User: How can an antibody grip a site where nonpolar side chains lie among lysines and glutamates, on both helices and strands? The target is a RelE/StbE family addiction module toxin from Candidatus Nomurabacteria.

Target: MLSIIESKKYKKSLKLYMQNKNFDVSKLEKIIELIQKRIPLDAKYHDHKLKGQLEGIRECHIYPNILLLYKILDKELILLLVDIGSHPKFF

Starting Fv: VH: QVQLKQSGAELVRPGASVKLSCKASGYTFTGHYINWLKKRPGQGLEWIARIYPGPNFIYYNENFKDKATLTAEKSSSNVYMQLSSLTSEDSAVYFCARYLDDDSDDDIDALDVWGTGTTVTVSS VL: DIVMTQSQKFMSTSGGDRVSITCKTSQNVEDELAWFQQKPGQSPKLLIYSASNRYTGVSDRFTGSGSGTEFIFTISYAQSEDLADYFCHQNLVKPWTFGAGTKLELK

Here is the predicted structure of the unmutated complex.
Amino acid sequence: MLSIIESKKYKKSLKLYMQNKNFDVSKLEKIIELIQKRIPLDAKYHDHKLKGQLEGIRECHIYPNILLLYKILDKELILLLVDIGSHPKFF
Amino acid sequence: QVQLKQSGAELVRPGASVKLSCKASGYTFTGHYINWLKKRPGQGLEWIARIYPGPNFIYYNENFKDKATLTAEKSSSNVYMQLSSLTSEDSAVYFCARYLDDDSDDDIDALDVWGTGTTVTVSS
Amino acid sequence: DIVMTQSQKFMSTSGGDRVSITCKTSQNVEDELAWFQQKPGQSPKLLIYSASNRYTGVSDRFTGSGSGTEFIFTISYAQSEDLADYFCHQNLVKPWTFGAGTKLELK
Repeated sequence: MLSIIESKKYKKSLKLYMQNKNFDVSKLEKIIELIQKRIPLDAKYHDHKLKGQLEGIRECHIYPNILLLYKILDKELILLLVDIGSHPKFF
Repeated sequence: QVQLKQSGAELVRPGASVKLSCKASGYTFTGHYINWLKKRPGQGLEWIARIYPGPNFIYYNENFKDKATLTAEKSSSNVYMQLSSLTSEDSAVYFCARYLDDDSDDDIDALDVWGTGTTVTVSS
Repeated sequence: DIVMTQSQKFMSTSGGDRVSITCKTSQNVEDELAWFQQKPGQSPKLLIYSASNRYTGVSDRFTGSGSGTEFIFTISYAQSEDLADYFCHQNLVKPWTFGAGTKLELK
């Protein structure tokens, strides 16, 4: 089971979403749990590696329009939560 | 002034459950995480879990996920921790503590305000 | 889990001396290390956060230093009110972990 580091960007971004009544935190909790346990994400989450400047970072969809960016530090056994946001924020 | 007031001491039997409370005042209750911690003599503190009140966004230490359940009540500014299936290993002082996450110019990330602690004694 | 080691279980002071307490971590925690004071029957009090920053209202006699895996907490002029348990805490990697403490006592 991976340990977790929450980046500063992730913590700030998440606080904004947690103020939104339409943001169901249980969806995020479930996704984090699956990644933390190294369980492959279902296809509906559209999990994949990013390229270019975001190389080594993965994204998955909490909602069709809201992404979780994360990185697995295999050597350290750490799940780094990098950021959360809409698709235009990152692309 | 920021305060966390905890419920009084509990004497309980093995196999029972207990629900501890932590009442927050003096700050925006839904703006900060509340953490629960366990202290037994001769040991370091153990981090149990945290909750962001309002949406009740919770993260448990894996060692405690089958022992502790966190809830919050916005209307009373209370956080609760229920401990289930109590054994003598659960006898401890339990603290709640606020995590200050100030995103101004200072990157303060710390457990800055602690409750007074609730002693739980599990006896046969 | 990150193991927090305070090799000095006890430290003695006769008052007025410089006291230094060490904390070693089993993995790099960057500067995400805090120091707490706890007196018998009381809740912990935050003294130092982010390895070296004094929390509001904390005496300048208390300082912290270090980064990565080795950290030092120093009381520059120990006083009777400083007799307490002192422990380190890392808040980078979840689950968060704590040192077992170093008790400052009278000689």

Advisor: It has to cover greasy surface while leaving nearby charges a partner or access to water. All structures and outcomes here are computed predictions, not measurements. Numbering runs sequentially along each chain, and each mutant is compared with the parent, the best design so far.

User: What does heavy-chain R50L do?

Advisor: The modelled interaction gets much weaker. This CDR-H2 arginine forms a salt bridge with target E6, which leucine cannot do, and the mutant has no reliable pose. That charge pair probably anchors the antibody.

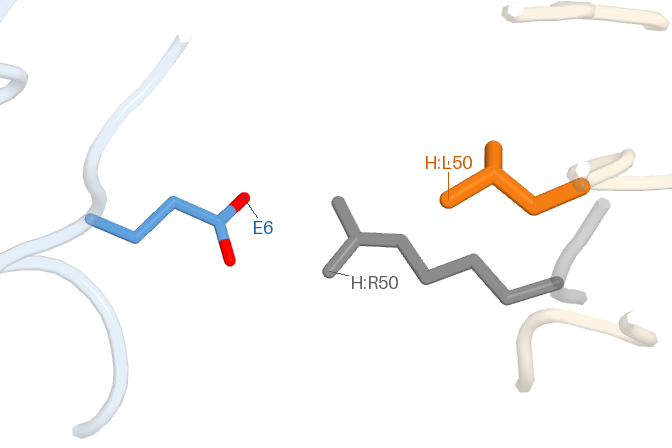
Heavy-chain R50L beside target E6, with the old side chain gray, the new one orange and target residues blue. In every panel, a dashed line is a polar contact in that particular model; a bond that most other predictions lack is treated as absent in the text.

User: And heavy-chain F57R, in the same loop?

Advisor: It greatly weakens the modelled interaction, leaving the pose uncertain. The phenylalanine nestles against target L14, M18, V25, L28 and E29, a mostly nonpolar patch that likely suits a charged group poorly.

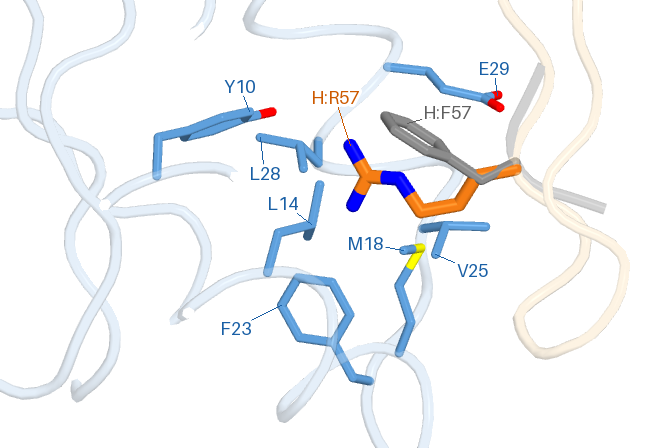
Heavy-chain F57R, laid onto the parent's pose, with target Y10, L14, M18, F23, V25, L28 and E29.

User: What about heavy-chain P55S + light-chain Q27G?

Advisor: The modelled interaction gets stronger, and this becomes the parent. In CDR-H2, proline touches target M18 and V25, while serine keeps only M18. In CDR-L1, glycine gives up glutamine's glancing contact with target E76. These losses don't explain the gain, and neither mutation can be credited alone.

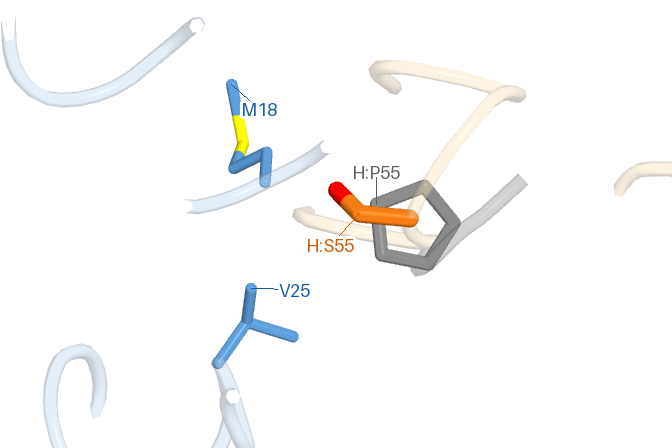
Heavy-chain P55S with target M18 and V25.

User: How does heavy-chain Y52W + D107Q fare?

Advisor: The modelled interaction is far weaker. Tryptophan lies against target K15 and M18 as tyrosine does, and the CDR-H3 glutamine adds a hydrogen bond to target K8. Heavy-chain S55 moves from target M18 to V25, and heavy-chain D101 gains a backbone hydrogen bond to target K15. The larger ring may crowd its neighbors, but its effect isn't isolated.

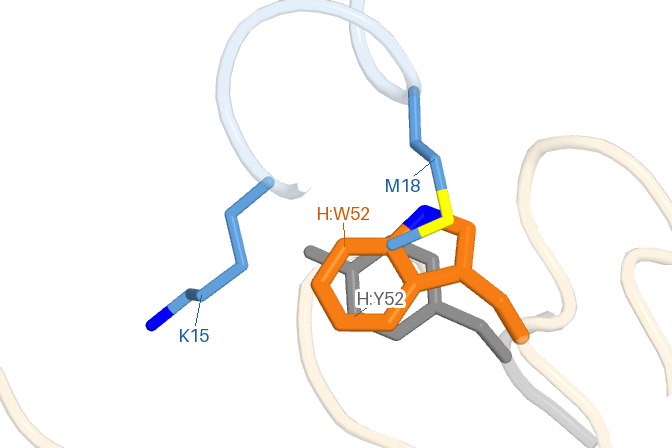
Heavy-chain Y52W with target K15 and M18.

User: And heavy-chain D107S alone?

Advisor: The modelled interaction is essentially unchanged, so the parent stays. Neither aspartate nor serine holds a lasting contact with the target.

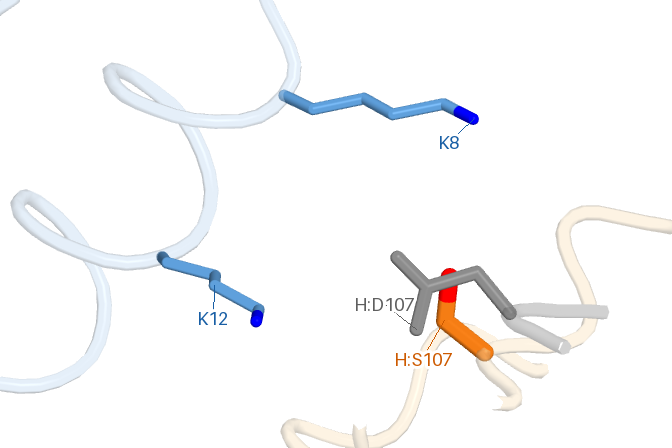
Heavy-chain D107S with target K8 and K12.

User: What happens with heavy-chain G54S?

Advisor: The modelled interaction stays about level, and glycine is retained. This CDR-H2 position doesn't consistently touch the target with either residue.

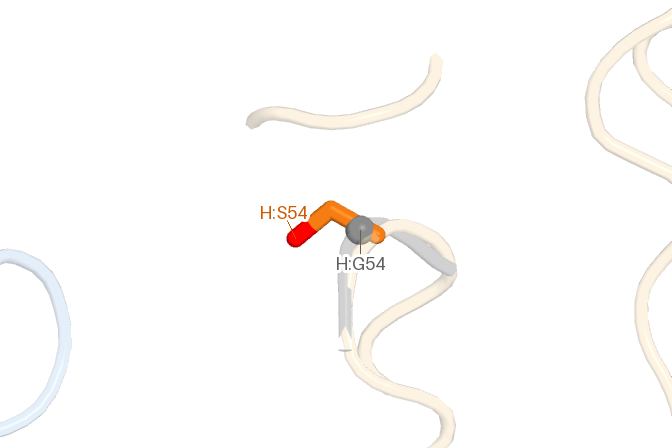
Heavy-chain G54S, with no target residue close enough to draw.

User: Heavy-chain I58K?

Advisor: That strengthens the modelled interaction and is carried forward. Both residues hydrogen-bond to target E29 through their backbone, so the contacts don't show why. A positive charge may suit the acidic surface around target E29 and E33.

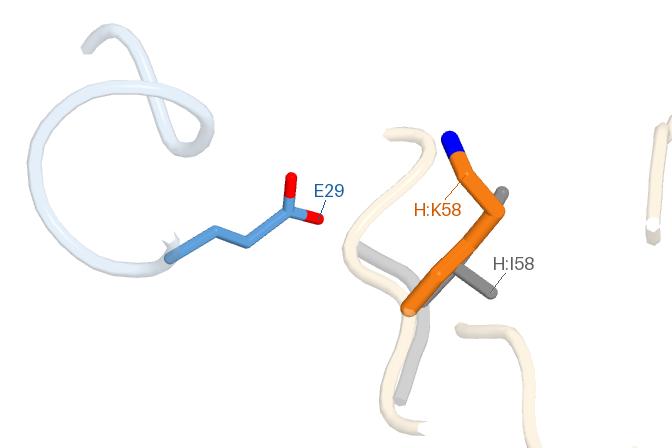
Heavy-chain I58K with target E29.

User: What about heavy-chain S104D?

Advisor: It makes little difference to the modelled interaction and isn't kept. Like serine, the added CDR-H3 aspartate finds no stable partner, even with target K12 in the vicinity.

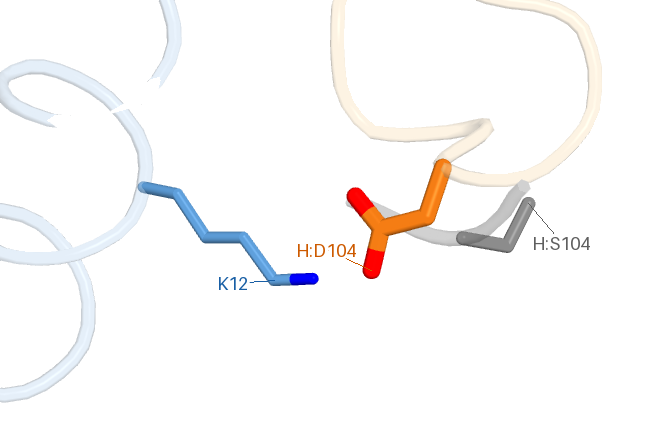
Heavy-chain S104D with target K12.

User: And heavy-chain Y52E + light-chain K94T?

Advisor: The modelled interaction becomes much weaker, with no dependable pose. The pair removes the ring lying on target K15 and M18, along with the CDR-L3 lysine's salt bridge to target E6. Their shares of the loss can't be separated.

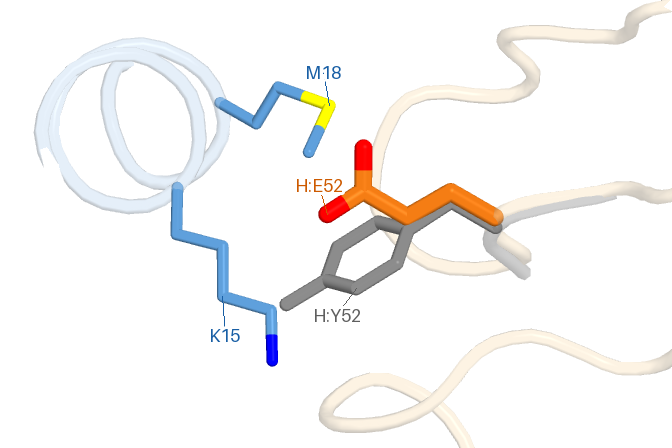
Heavy-chain Y52E, laid onto the parent's pose, with target K15 and M18.

User: What does heavy-chain Y52H do by itself?

Advisor: It weakens the modelled interaction. Histidine still reaches target M18 but loses K15, and heavy-chain D101's salt bridge to that lysine disappears too. Tyrosine may be the right size to hold the lysine in place for pairing.

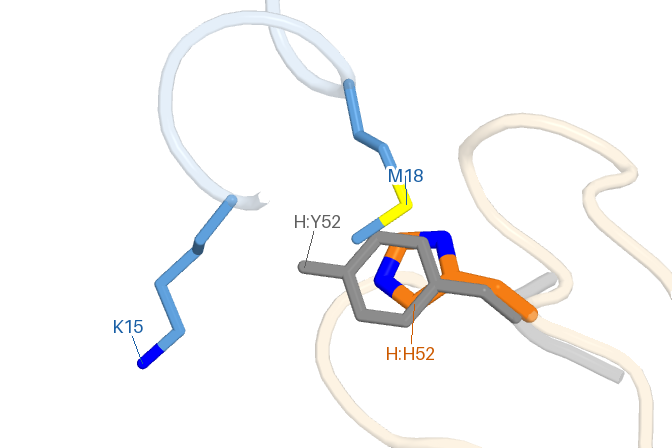
Heavy-chain Y52H with target K15 and M18.

User: How about heavy-chain K58T + Y59F?

Advisor: Together they make the modelled interaction far weaker. Threonine keeps the backbone hydrogen bond to target E29 and adds another, but removes a positive charge. Phenylalanine still touches target I4, yet loses tyrosine's packing and hydrogen bond with target Q36. Either change could be responsible.

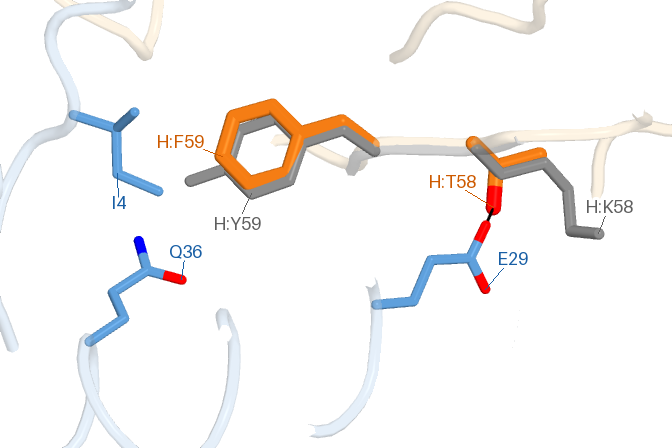
Heavy-chain K58T + Y59F with target I4, E29 and Q36.

User: And light-chain L92I?

Advisor: The modelled interaction weakens sharply. This CDR-L3 leucine rests on target I5, whereas the isoleucine mutant has no trustworthy pose. The two are isomers, so branching next to the backbone may spoil the fit.

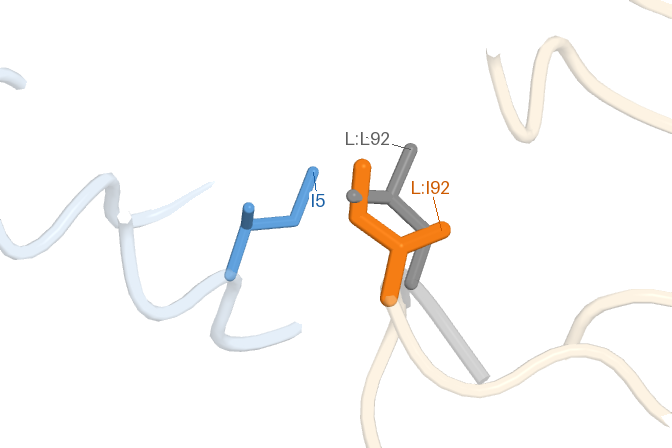
Light-chain L92I with target I5.

User: What about light-chain L92F?

Advisor: Here too the modelled interaction is much weaker. Phenylalanine still touches target I5, so lost contact isn't the explanation. The position seems to need leucine's shape as well as its greasiness.

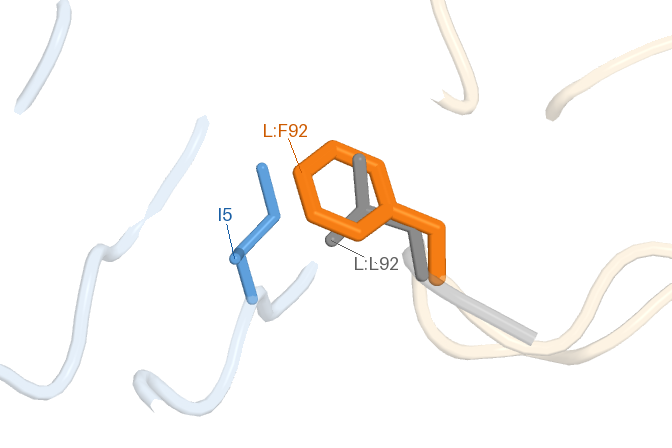
Light-chain L92F with target I5.

User: What comes of heavy-chain S55N + D101L?

Advisor: The modelled interaction gets weaker. Asparagine only grazes target M18 and V25. The CDR-H3 leucine trades the salt bridge to target K15 for packing against K11, K12 and K15, plus a backbone hydrogen bond to K15.

The pose shifts: heavy-chain D107 pairs with target K12, and light-chain K94 packs against target I4 and E6. However, heavy-chain F57 leaves target L14 and L28, and heavy-chain K58 loses its bond to target E29. That loosening of CDR-H2 may outweigh the gains, though neither mutation is isolated.

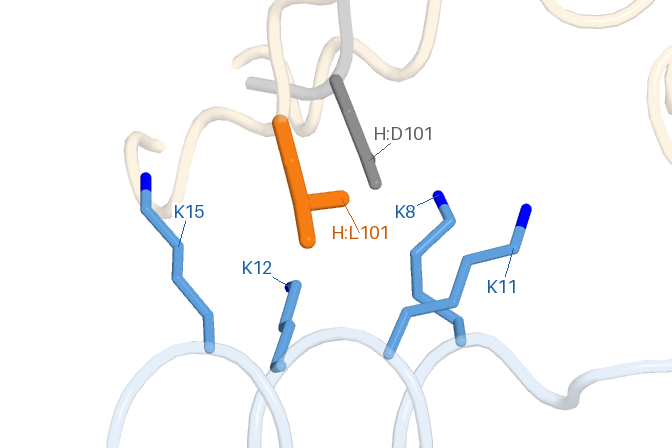
Heavy-chain D101L with target K8, K11, K12 and K15.

User: Heavy-chain K58Y?

Advisor: A far weaker modelled interaction results. The backbone hydrogen bond to target E29 survives, but the positive charge goes and heavy-chain F57 loses target L28. This fits a preference for lysine here, and the bulky ring may also disturb its neighbor.

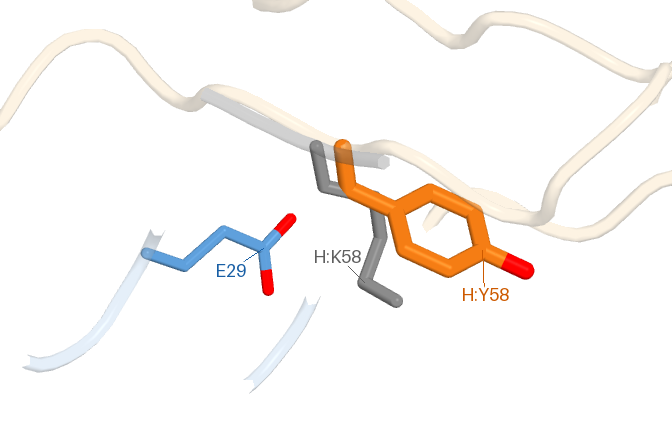
Heavy-chain K58Y with target E29.

User: And light-chain K94I?

Advisor: The modelled interaction grows stronger, making this the parent. The backbone-to-backbone hydrogen bond with target I4 remains, while the salt bridge to target E6 gives way to packing against I4 and E6. Heavy-chain R50 already pairs with that glutamate, so nonpolar contact may be worth more than another charge.

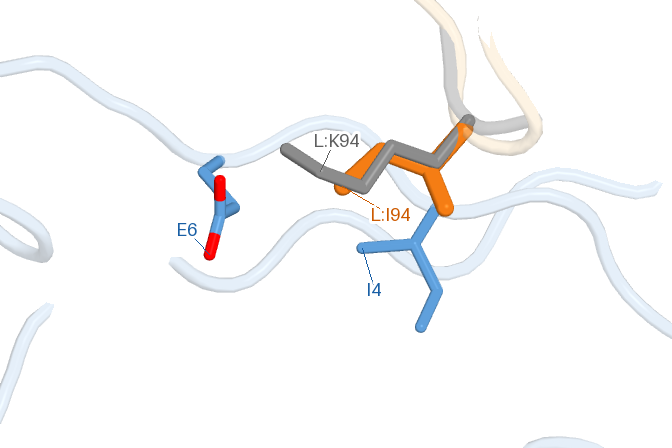
Light-chain K94I with target I4 and E6.

User: What does heavy-chain F57N do?

Advisor: It leaves the modelled interaction much weaker. Asparagine touches target M18 and V25 and hydrogen-bonds to E29, but doesn't reach L14 or L28. The polar bond apparently can't replace a ring filling that patch.

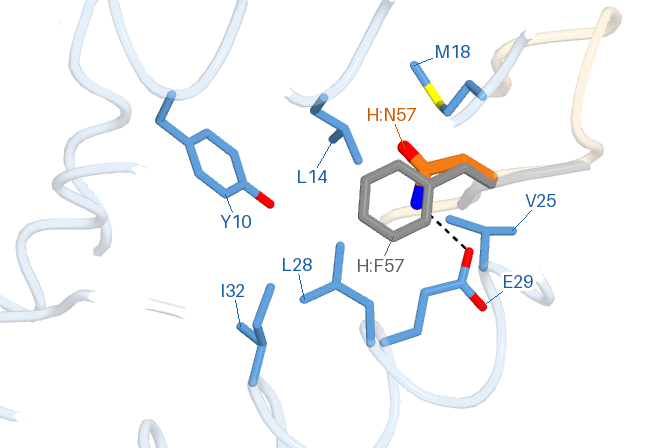
Heavy-chain F57N with target Y10, L14, M18, V25, L28, E29 and I32.

User: And heavy-chain N56T + F57G?

Advisor: The modelled interaction gets weaker. Threonine loses asparagine's faint contacts with target V25 and E29, and glycine merely brushes those residues. The missing ring is a plausible cause, though the contacts don't explain why this pair costs less than heavy-chain F57N.

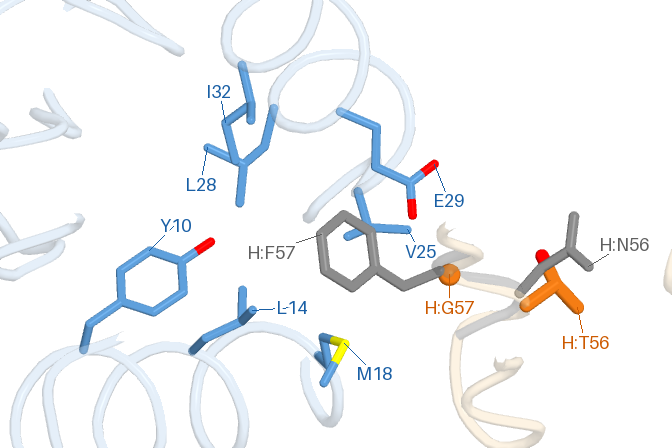
Heavy-chain N56T + F57G with target Y10, L14, M18, V25, L28, E29 and I32.

User: Which design is best overall?

Advisor: The one carrying heavy-chain P55S + I58K and light-chain Q27G + K94I. Its modelled interaction is far stronger than the starting design's, and its interface is predicted with confidence.

Final Fv: VH: QVQLKQSGAELVRPGASVKLSCKASGYTFTGHYINWLKKRPGQGLEWIARIYPGSNFKYYNENFKDKATLTAEKSSSNVYMQLSSLTSEDSAVYFCARYLDDDSDDDIDALDVWGTGTTVTVSS VL: DIVMTQSQKFMSTSGGDRVSITCKTSGNVEDELAWFQQKPGQSPKLLIYSASNRYTGVSDRFTGSGSGTEFIFTISYAQSEDLADYFCHQNLVIPWTFGAGTKLELK

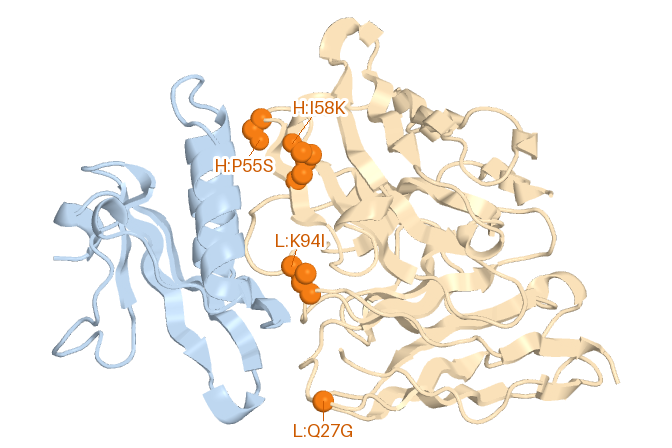
The whole final complex, with the target pale blue, the binder pale orange and side chains that differ from the start as orange spheres.

User: So what does this target want from a binder?

Advisor: Against the helices, the predictions favor heavy-chain F57 filling the patch around target L14, M18, V25 and L28, heavy-chain Y52 lying across target K15 and M18, and a lysine at heavy-chain 58 near target E29. Along the strand, they favor heavy-chain R50 paired with target E6, light-chain L92 on target I5, and nonpolar light-chain I94 against target I4.

The best model also pairs heavy-chain D101 and D109 with target K15 and K11, and rests heavy-chain Y59 on target I4 and I32, though none of these is tested alone. Heavy-chain 54, 104 and 107 tolerate the small polar or acidic single changes tried.

The predictions argue against removing heavy-chain R50's charge, putting polar or charged groups at heavy-chain 57, or replacing heavy-chain Y52 or light-chain L92 with look-alikes. Here, fit appears to matter more than an extra hydrogen bond.